# A minibinder against a TPR protein from Gongylonema pulchrum

The target is a TPR_REGION domain-containing protein from Gongylonema pulchrum.

Target sequence, possibly a single domain: MKAEAVGLTVQCYHSLAACIVNGQNRTESDFLRAVDYCDKVLSYEPGNGKVLLLKVSALRKANRLENAVAFLRKYDDNSLKANLKAIGAPLVSCLEK

Starting minibinder: SEKKEIKKLAKKIGKDMVYDAAKNYGIPEIIDVDSLSNKELFKGMMKLGEYDPELKRLFKKLYKMIQ

Predicted complex (target, then binder):
Amino acid sequence: MKAEAVGLTVQCYHSLAACIVNGQNRTESDFLRAVDYCDKVLSYEPGNGKVLLLKVSALRKANRLENAVAFLRKYDDNSLKANLKAIGAPLVSCLEK
Amino acid sequence: SEKKEIKKLAKKIGKDMVYDAAKNYGIPEIIDVDSLSNKELFKGMMKLGEYDPELKRLFKKLYKMIQ
């Protein structure tokens, strides 16, 4: 796949994930679909911090807190952890255990 | 071919974007996007893009790849 096409693909999946996570009228099934979109972006850009945060938000909104915690424990990144404070105390509490 | 694979992927992504934008904005025509012609898909993209300028920009690029 040409680099331009890959770049557009990544931008589209990023936008799709953001659309769901920040949207209204959304269900658990939708947030799981957003996780899939995030994973597609991360397959091309593993260090994309914005998409890492989107995936955590999607997992939390899909009521998959344990999966969000497990995902975050893979990343020893103080910048990412600092950004997670805005997501909420329950997630932060789980990470500390 | 790679070009044919890119067109298939672009159309798949475009359908996903129409579906999720329509659902996000509460637009009643959450239709089976797989039944849409390329022309119908583009019209849907442009209408939904009025709600989200970033999605509109991406829809235009995707449509060029679908052609």
């Amino acid at each position: 796949m040409k680099a331009e096409a890959v770049g557009l693909t990544v931008q589209c999946y990023h936008s799709l994930a953001a659309c769901i996570v920040n949207g209204q009228n959304r269900t658990e099934s939708d947030f799981l679909r957003a996780v899939d979109y995030c994973d597609k972006v991360l397959s091309y850009e593993p260090g994309n911090g914005k998409v890492l945060l989107l995936k955590v938000s999607a997992l939390r909104k899909a009521n998959r807190l344990e999966n969000a915690v497990a995902f975050l424990r893979k990343y020893d990144d103080n910048s990412l952890k600092a950004n997670l404070k805005a997501i909420g105390a329950p997630l932060v509490s789980c990470l500390e255990k | 071919s790679e070009k044919k694979e890119i067109k298939k992927l672009a159309k798949k992504i475009g359908k996903d974007m129409v579906y999720d934008a329509a659902k996000n904005y509460g637009i009643p025509e959450i239709i089976d996007v797989d039944s849409l012609s390329n022309k119908e898909l583009f019209k849907g993209m442009m209408k939904l893009g009025e709600y989200d300028p970033e999605l509109k920009r991406l829809f235009k690029k995707l449509y060029k790849m679908i052609q």

All structures and binding effects here are a model's predictions, presumably reasonable but not measured.

## The edge of helix 3 and the length of helix 1

The replacement E54M, in the binder's helix 3, is predicted to leave binding about the same. Glutamate and methionine both only graze target S15, which suggests that the charge contributes little here. The starting design remains the parent.

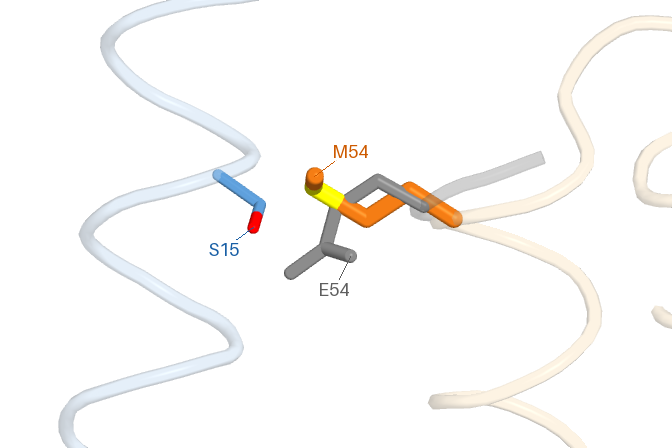
E54M beside target S15, with the old side chain gray, the new one orange and target residues blue. Only one of the repeated predictions is pictured each time, with dashes for its possible hydrogen bonds; some don't hold up in repeat predictions, and the text doesn't count them.

Together, E2P and D20P in helix 1 are predicted to weaken binding greatly. In the parent, E2 hydrogen-bonds to the backbone of target K2, while D20 lies against target L16 and I20 and forms salt bridges with target R26 and R33. The variant cannot be placed reliably. Proline has no charge to pair with arginine and may disrupt the helix at position 20.

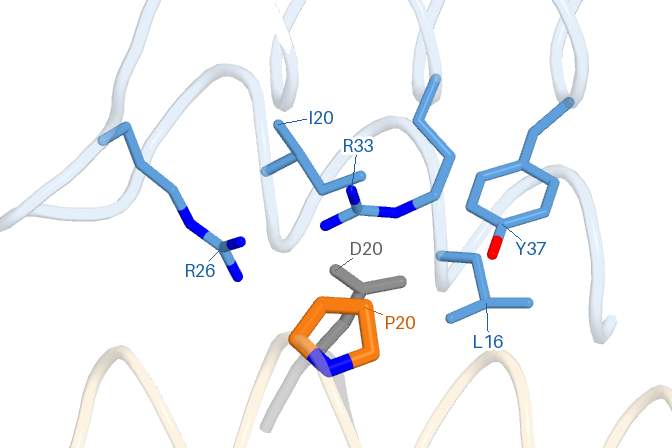
D20P laid onto the parent's pose, near target L16, I20, R26, R33 and Y37.

With D16P alone, the model predicts weaker binding. The aspartate rests against target Y37, whereas proline only brushes that ring and target L16. Lacking a backbone amide hydrogen, proline probably also strains the middle of helix 1.

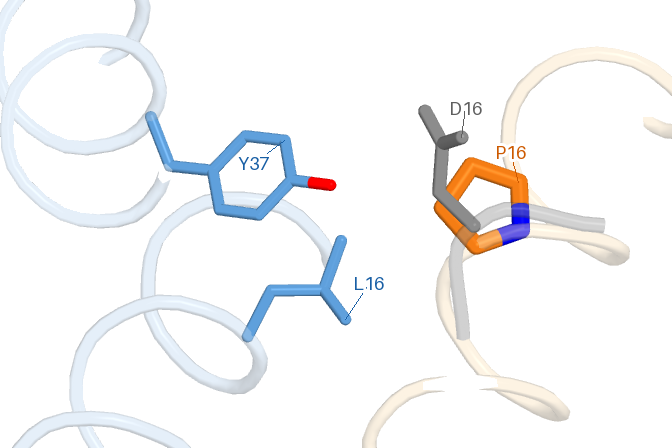
D16P near target L16 and Y37.

A variant combining E2K, D16H and M17T in helix 1 is predicted to weaken binding sharply. No dependable pose emerges, so its contacts are unknown. Short, polar threonine may poorly replace a methionine that covers target C12 and L16, but the removal of acidic residues could matter too.

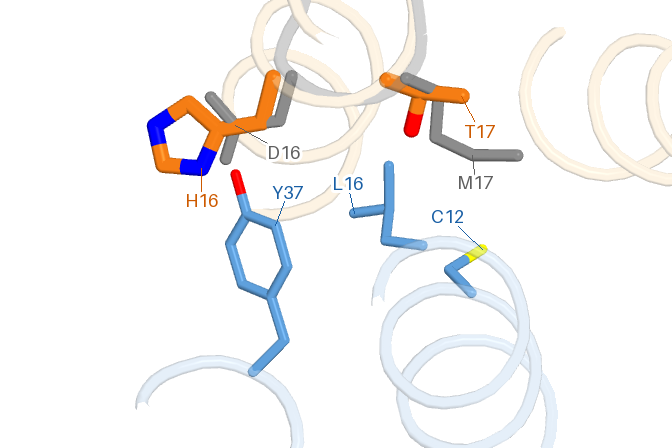
M17T and D16H with target C12, L16 and Y37.

E2W, I6L and K23Y, also in helix 1, are together predicted to weaken binding. W2 trades a backbone hydrogen bond for contact with target M1 and K2, and L6 keeps target A5 but loses M1. Y23 hydrogen-bonds to the backbone of target N25 but gives up lysine's salt bridge with target D30. Any of these losses could outweigh the gains.

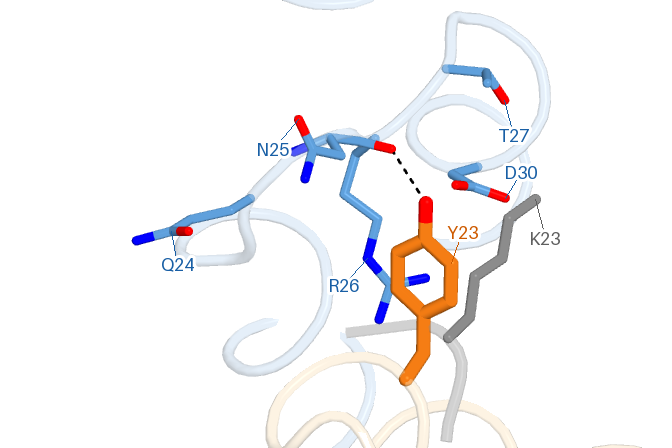
K23Y beside target Q24, N25, R26, T27 and D30.

## Around target A5, L8 and C12, and out to S15

Pairing Y19F in helix 1 with L58V in helix 3 has little predicted effect on binding. Phenylalanine lies against target R33 as tyrosine does, so the hydroxyl seems dispensable. The shorter valine keeps target Q11 but no longer reaches C12. The parent is unchanged.

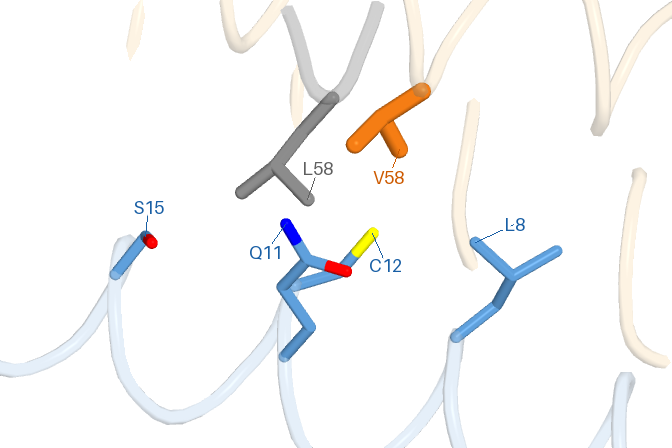
L58V with target L8, Q11, C12 and S15.

The combination of I6Y in helix 1 and L36F in a binder loop is predicted to strengthen binding. Tyrosine preserves isoleucine's contacts with target M1 and A5 and adds a hydrogen bond to target T9, suiting a patch that is partly nonpolar and partly polar. Residue 36 has no lasting target contact in either form, though an indirect contribution is possible. This variant becomes the parent.

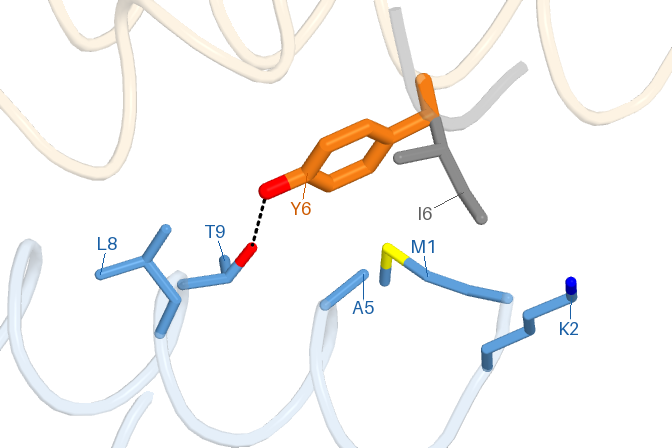
I6Y among target M1, K2, A5, L8 and T9.

On this parent, E54Q in helix 3 is predicted to weaken binding. The faint contact with target S15 disappears, and farther away binder D16 loses its hydrogen bond to target Y37 while D20 gains one. Since uncharged methionine was tolerated earlier, neither charge nor these contacts clearly explain the result.

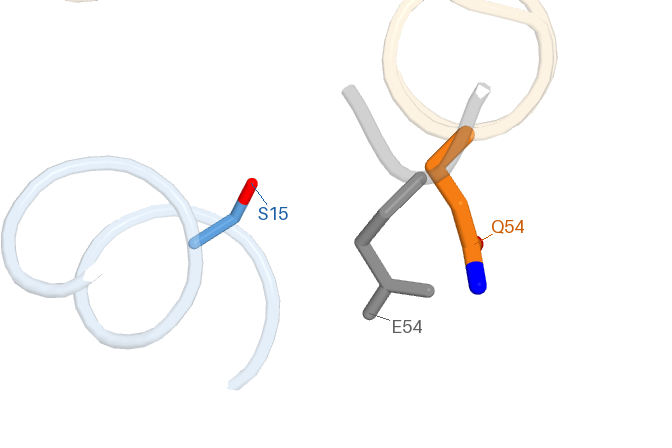
E54Q near target S15.

A large weakening of binding is predicted for L62Y in helix 3. Tyrosine meets target L8 and C12 just as leucine does, but distant binder K23 loses its hold on target N25 and R26. The ring may be too bulky for this site, shifting the binder as a whole.

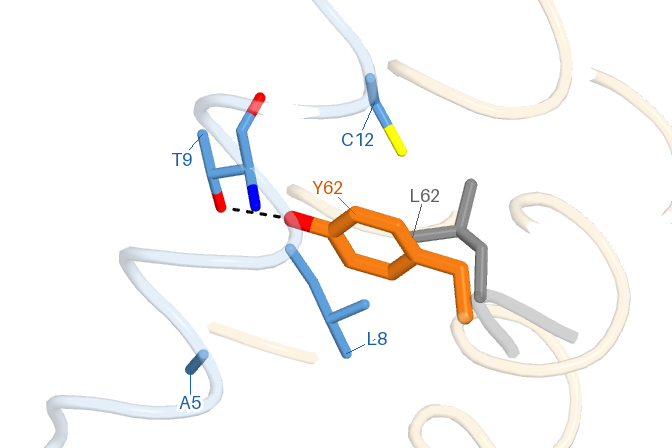
L62Y against target A5, L8, T9 and C12.

Combining L9F in helix 1 with L62Y and M65Y in helix 3 is predicted to weaken binding severely. In the parent, L9 skims target M1, T9 and Y13, L62 meets target L8 and C12, and M65 touches target A5. The variant finds no trustworthy pose. L62Y is costly even alone, so this says little about the other replacements.

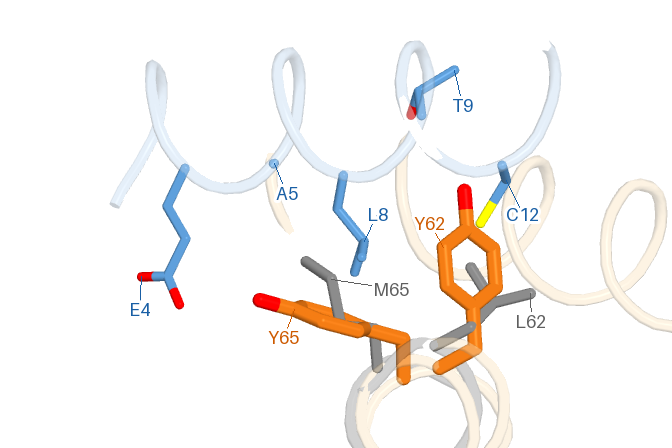
L62Y and M65Y with target E4, A5, L8, T9 and C12.

By itself, M65Y is predicted to strengthen binding. The parent's methionine reaches only target A5, while tyrosine covers L8 as well. Near the end of helix 3 there is apparently room for a broad ring to bury more nonpolar surface. This variant is the new parent.

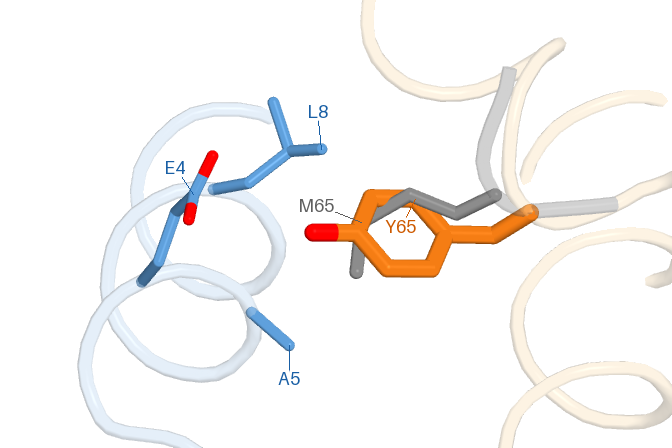
M65Y beside target E4, A5 and L8.

## The arginine patch and the paired helices

Predicted binding holds about level with A10F, G14A and D20E in helix 1. F10 newly reaches target A5 and L8, A14 stays out of steady contact, and E20 preserves the salt bridges with target R26 and R33. Binder Y6, however, loses its hydrogen bonds to target A5 and T9, perhaps offsetting the added packing. These replacements are not carried forward.

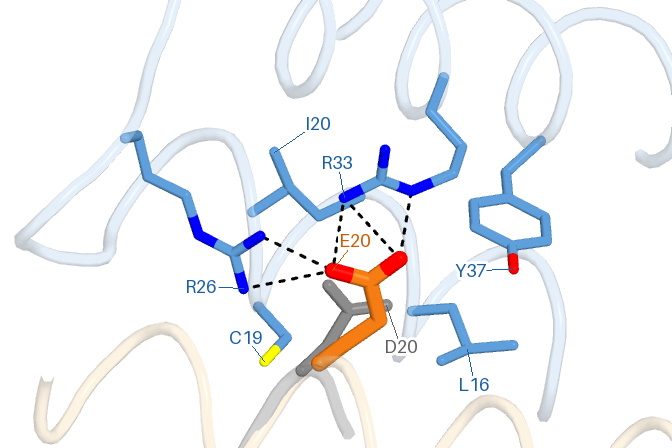
D20E among target L16, C19, I20, R26, R33 and Y37.

Y6L in helix 1, G26Q in a loop and L58V in helix 3 are jointly predicted to weaken binding. Q26 gains a hydrogen bond to target N25, and V58 retains target Q11 and C12. L6 still touches target M1 and A5 but cannot make tyrosine's hydrogen bonds, a plausible cost that this variant does not isolate.

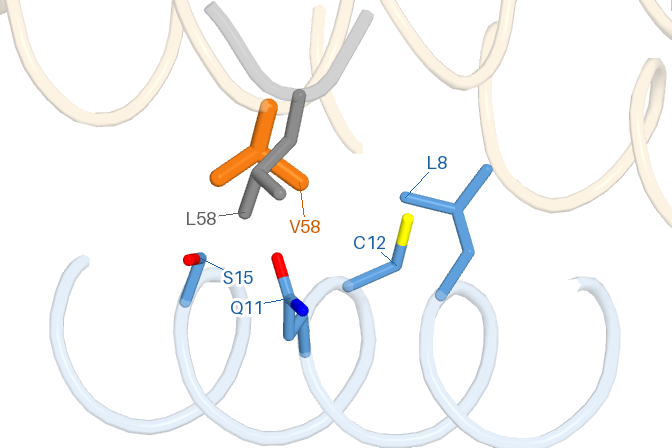
L58V beside target L8, Q11, C12 and S15.

For Y6R with L58I, the prediction is much weaker binding. Arginine forms a salt bridge with target E4 but abandons tyrosine's contacts with target M1, A5 and T9. Because I58 keeps target Q11 and C12, position 6 is the likelier cause: an exposed ion pair may be a poor substitute for close packing.

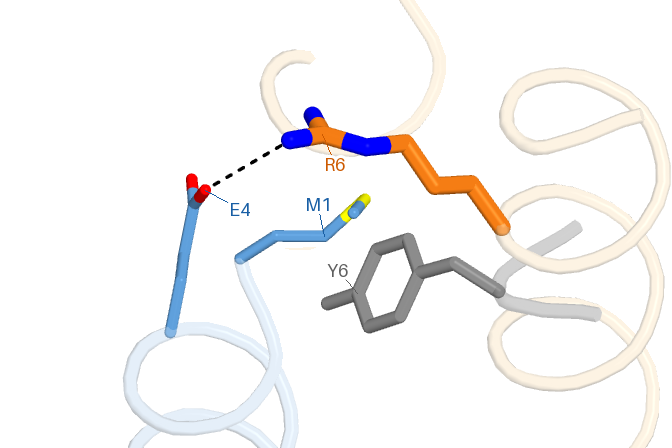
Y6R with target M1 and E4, the old binder laid onto the new pose.

D20E in helix 1, joined by L55M and K61M in helix 3, is predicted to strengthen binding. E20 keeps the salt bridges with target R26 and R33. Residue 55 moves from target S15 and C19 to the more nonpolar L16 and C19, and M61 meets target L8 without lysine's charge. A better hydrophobic match may explain the gain, though no single replacement can be credited. This variant becomes the parent.

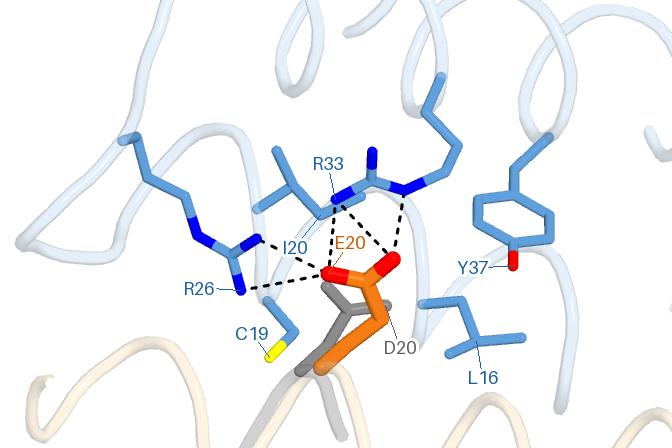
D20E with target L16, C19, I20, R26, R33 and Y37.

Introducing L9H in helix 1 and L62Q in helix 3 is predicted to weaken binding. Histidine turns a glancing contact with target Y13 into a hydrogen bond, but binder Y6 loses its bond to target T9. Glutamine keeps target L8 and loses C12, and its amide probably suits this nonpolar site less well than leucine.

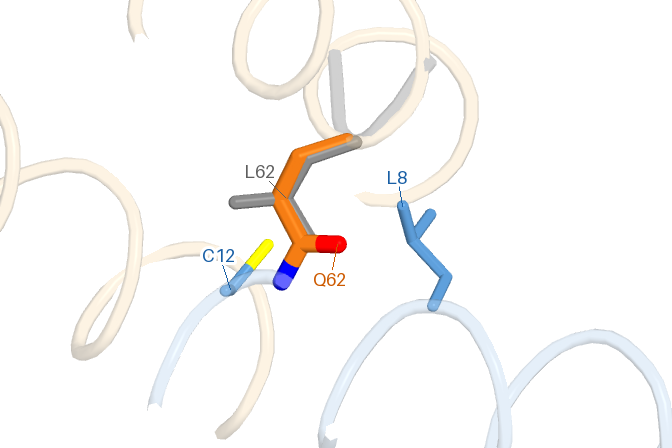
L62Q beside target L8 and C12.

K4A and Y6I in helix 1, with M55D in helix 3, leave predicted binding essentially unchanged. Residue 4 has no steady target contact before or after, and I6 retains only target A5. D55 exchanges contact with target L16 and C19 for a hydrogen bond to S15, while binder R57 gains one to target Q11. These bonds may compensate for the losses, so neither Y6 nor M55 appears indispensable. The parent stays.

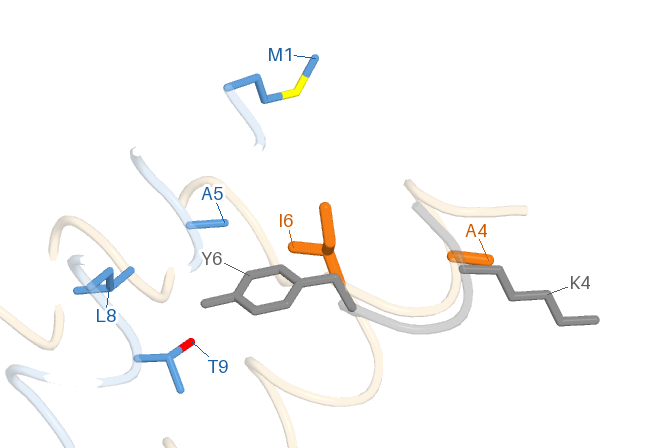
Y6I and K4A with target M1, A5, L8 and T9.

## The interface as a whole

The best design carries I6Y, D20E, L36F, L55M, K61M and M65Y. Its interface is confidently modelled, and it is predicted to bind far more strongly than the starting design.

Final sequence: SEKKEYKKLAKKIGKDMVYEAAKNYGIPEIIDVDSFSNKELFKGMMKLGEYDPEMKRLFKMLYKYIQ

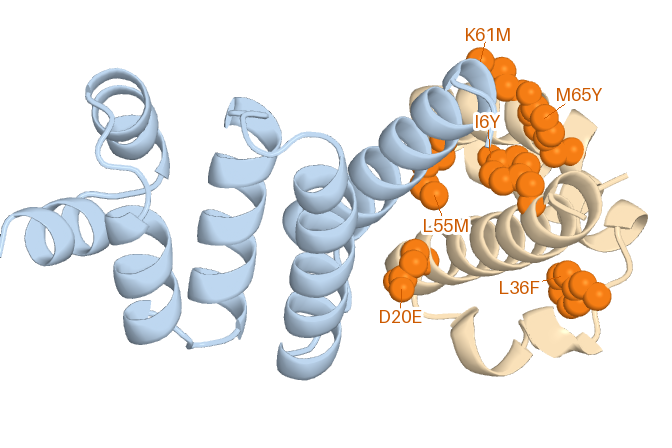
The final complex, with the target pale blue, the binder pale orange and side chains that differ from the start as orange spheres.

The predictions favor a hydrophobic face over target A5, L8, C12 and L16, supplied by binder I13, M17, L58, M61, L62 and Y65. Leucine is the best residue tried at 62, and tyrosine improves on methionine at 65. The best design also has tyrosine at 6, combining packing with a hydrogen bond to target T9. Position 55 seems to accept either nonpolar contact or a hydrogen bond to target S15.

On the polar side, the predictions favor keeping an acid at binder position 20 to pair with target R26 and R33. Nearby, binder D16 hydrogen-bonds to target Y37, K23 pairs with target D30, and N24 bonds to the loop around target Q24.

They argue against proline within helix 1, tyrosine at 62 and glutamine at 54. Less certainly, because these came with other replacements, they also disfavor arginine at 6, threonine at 17 and glutamine at 62.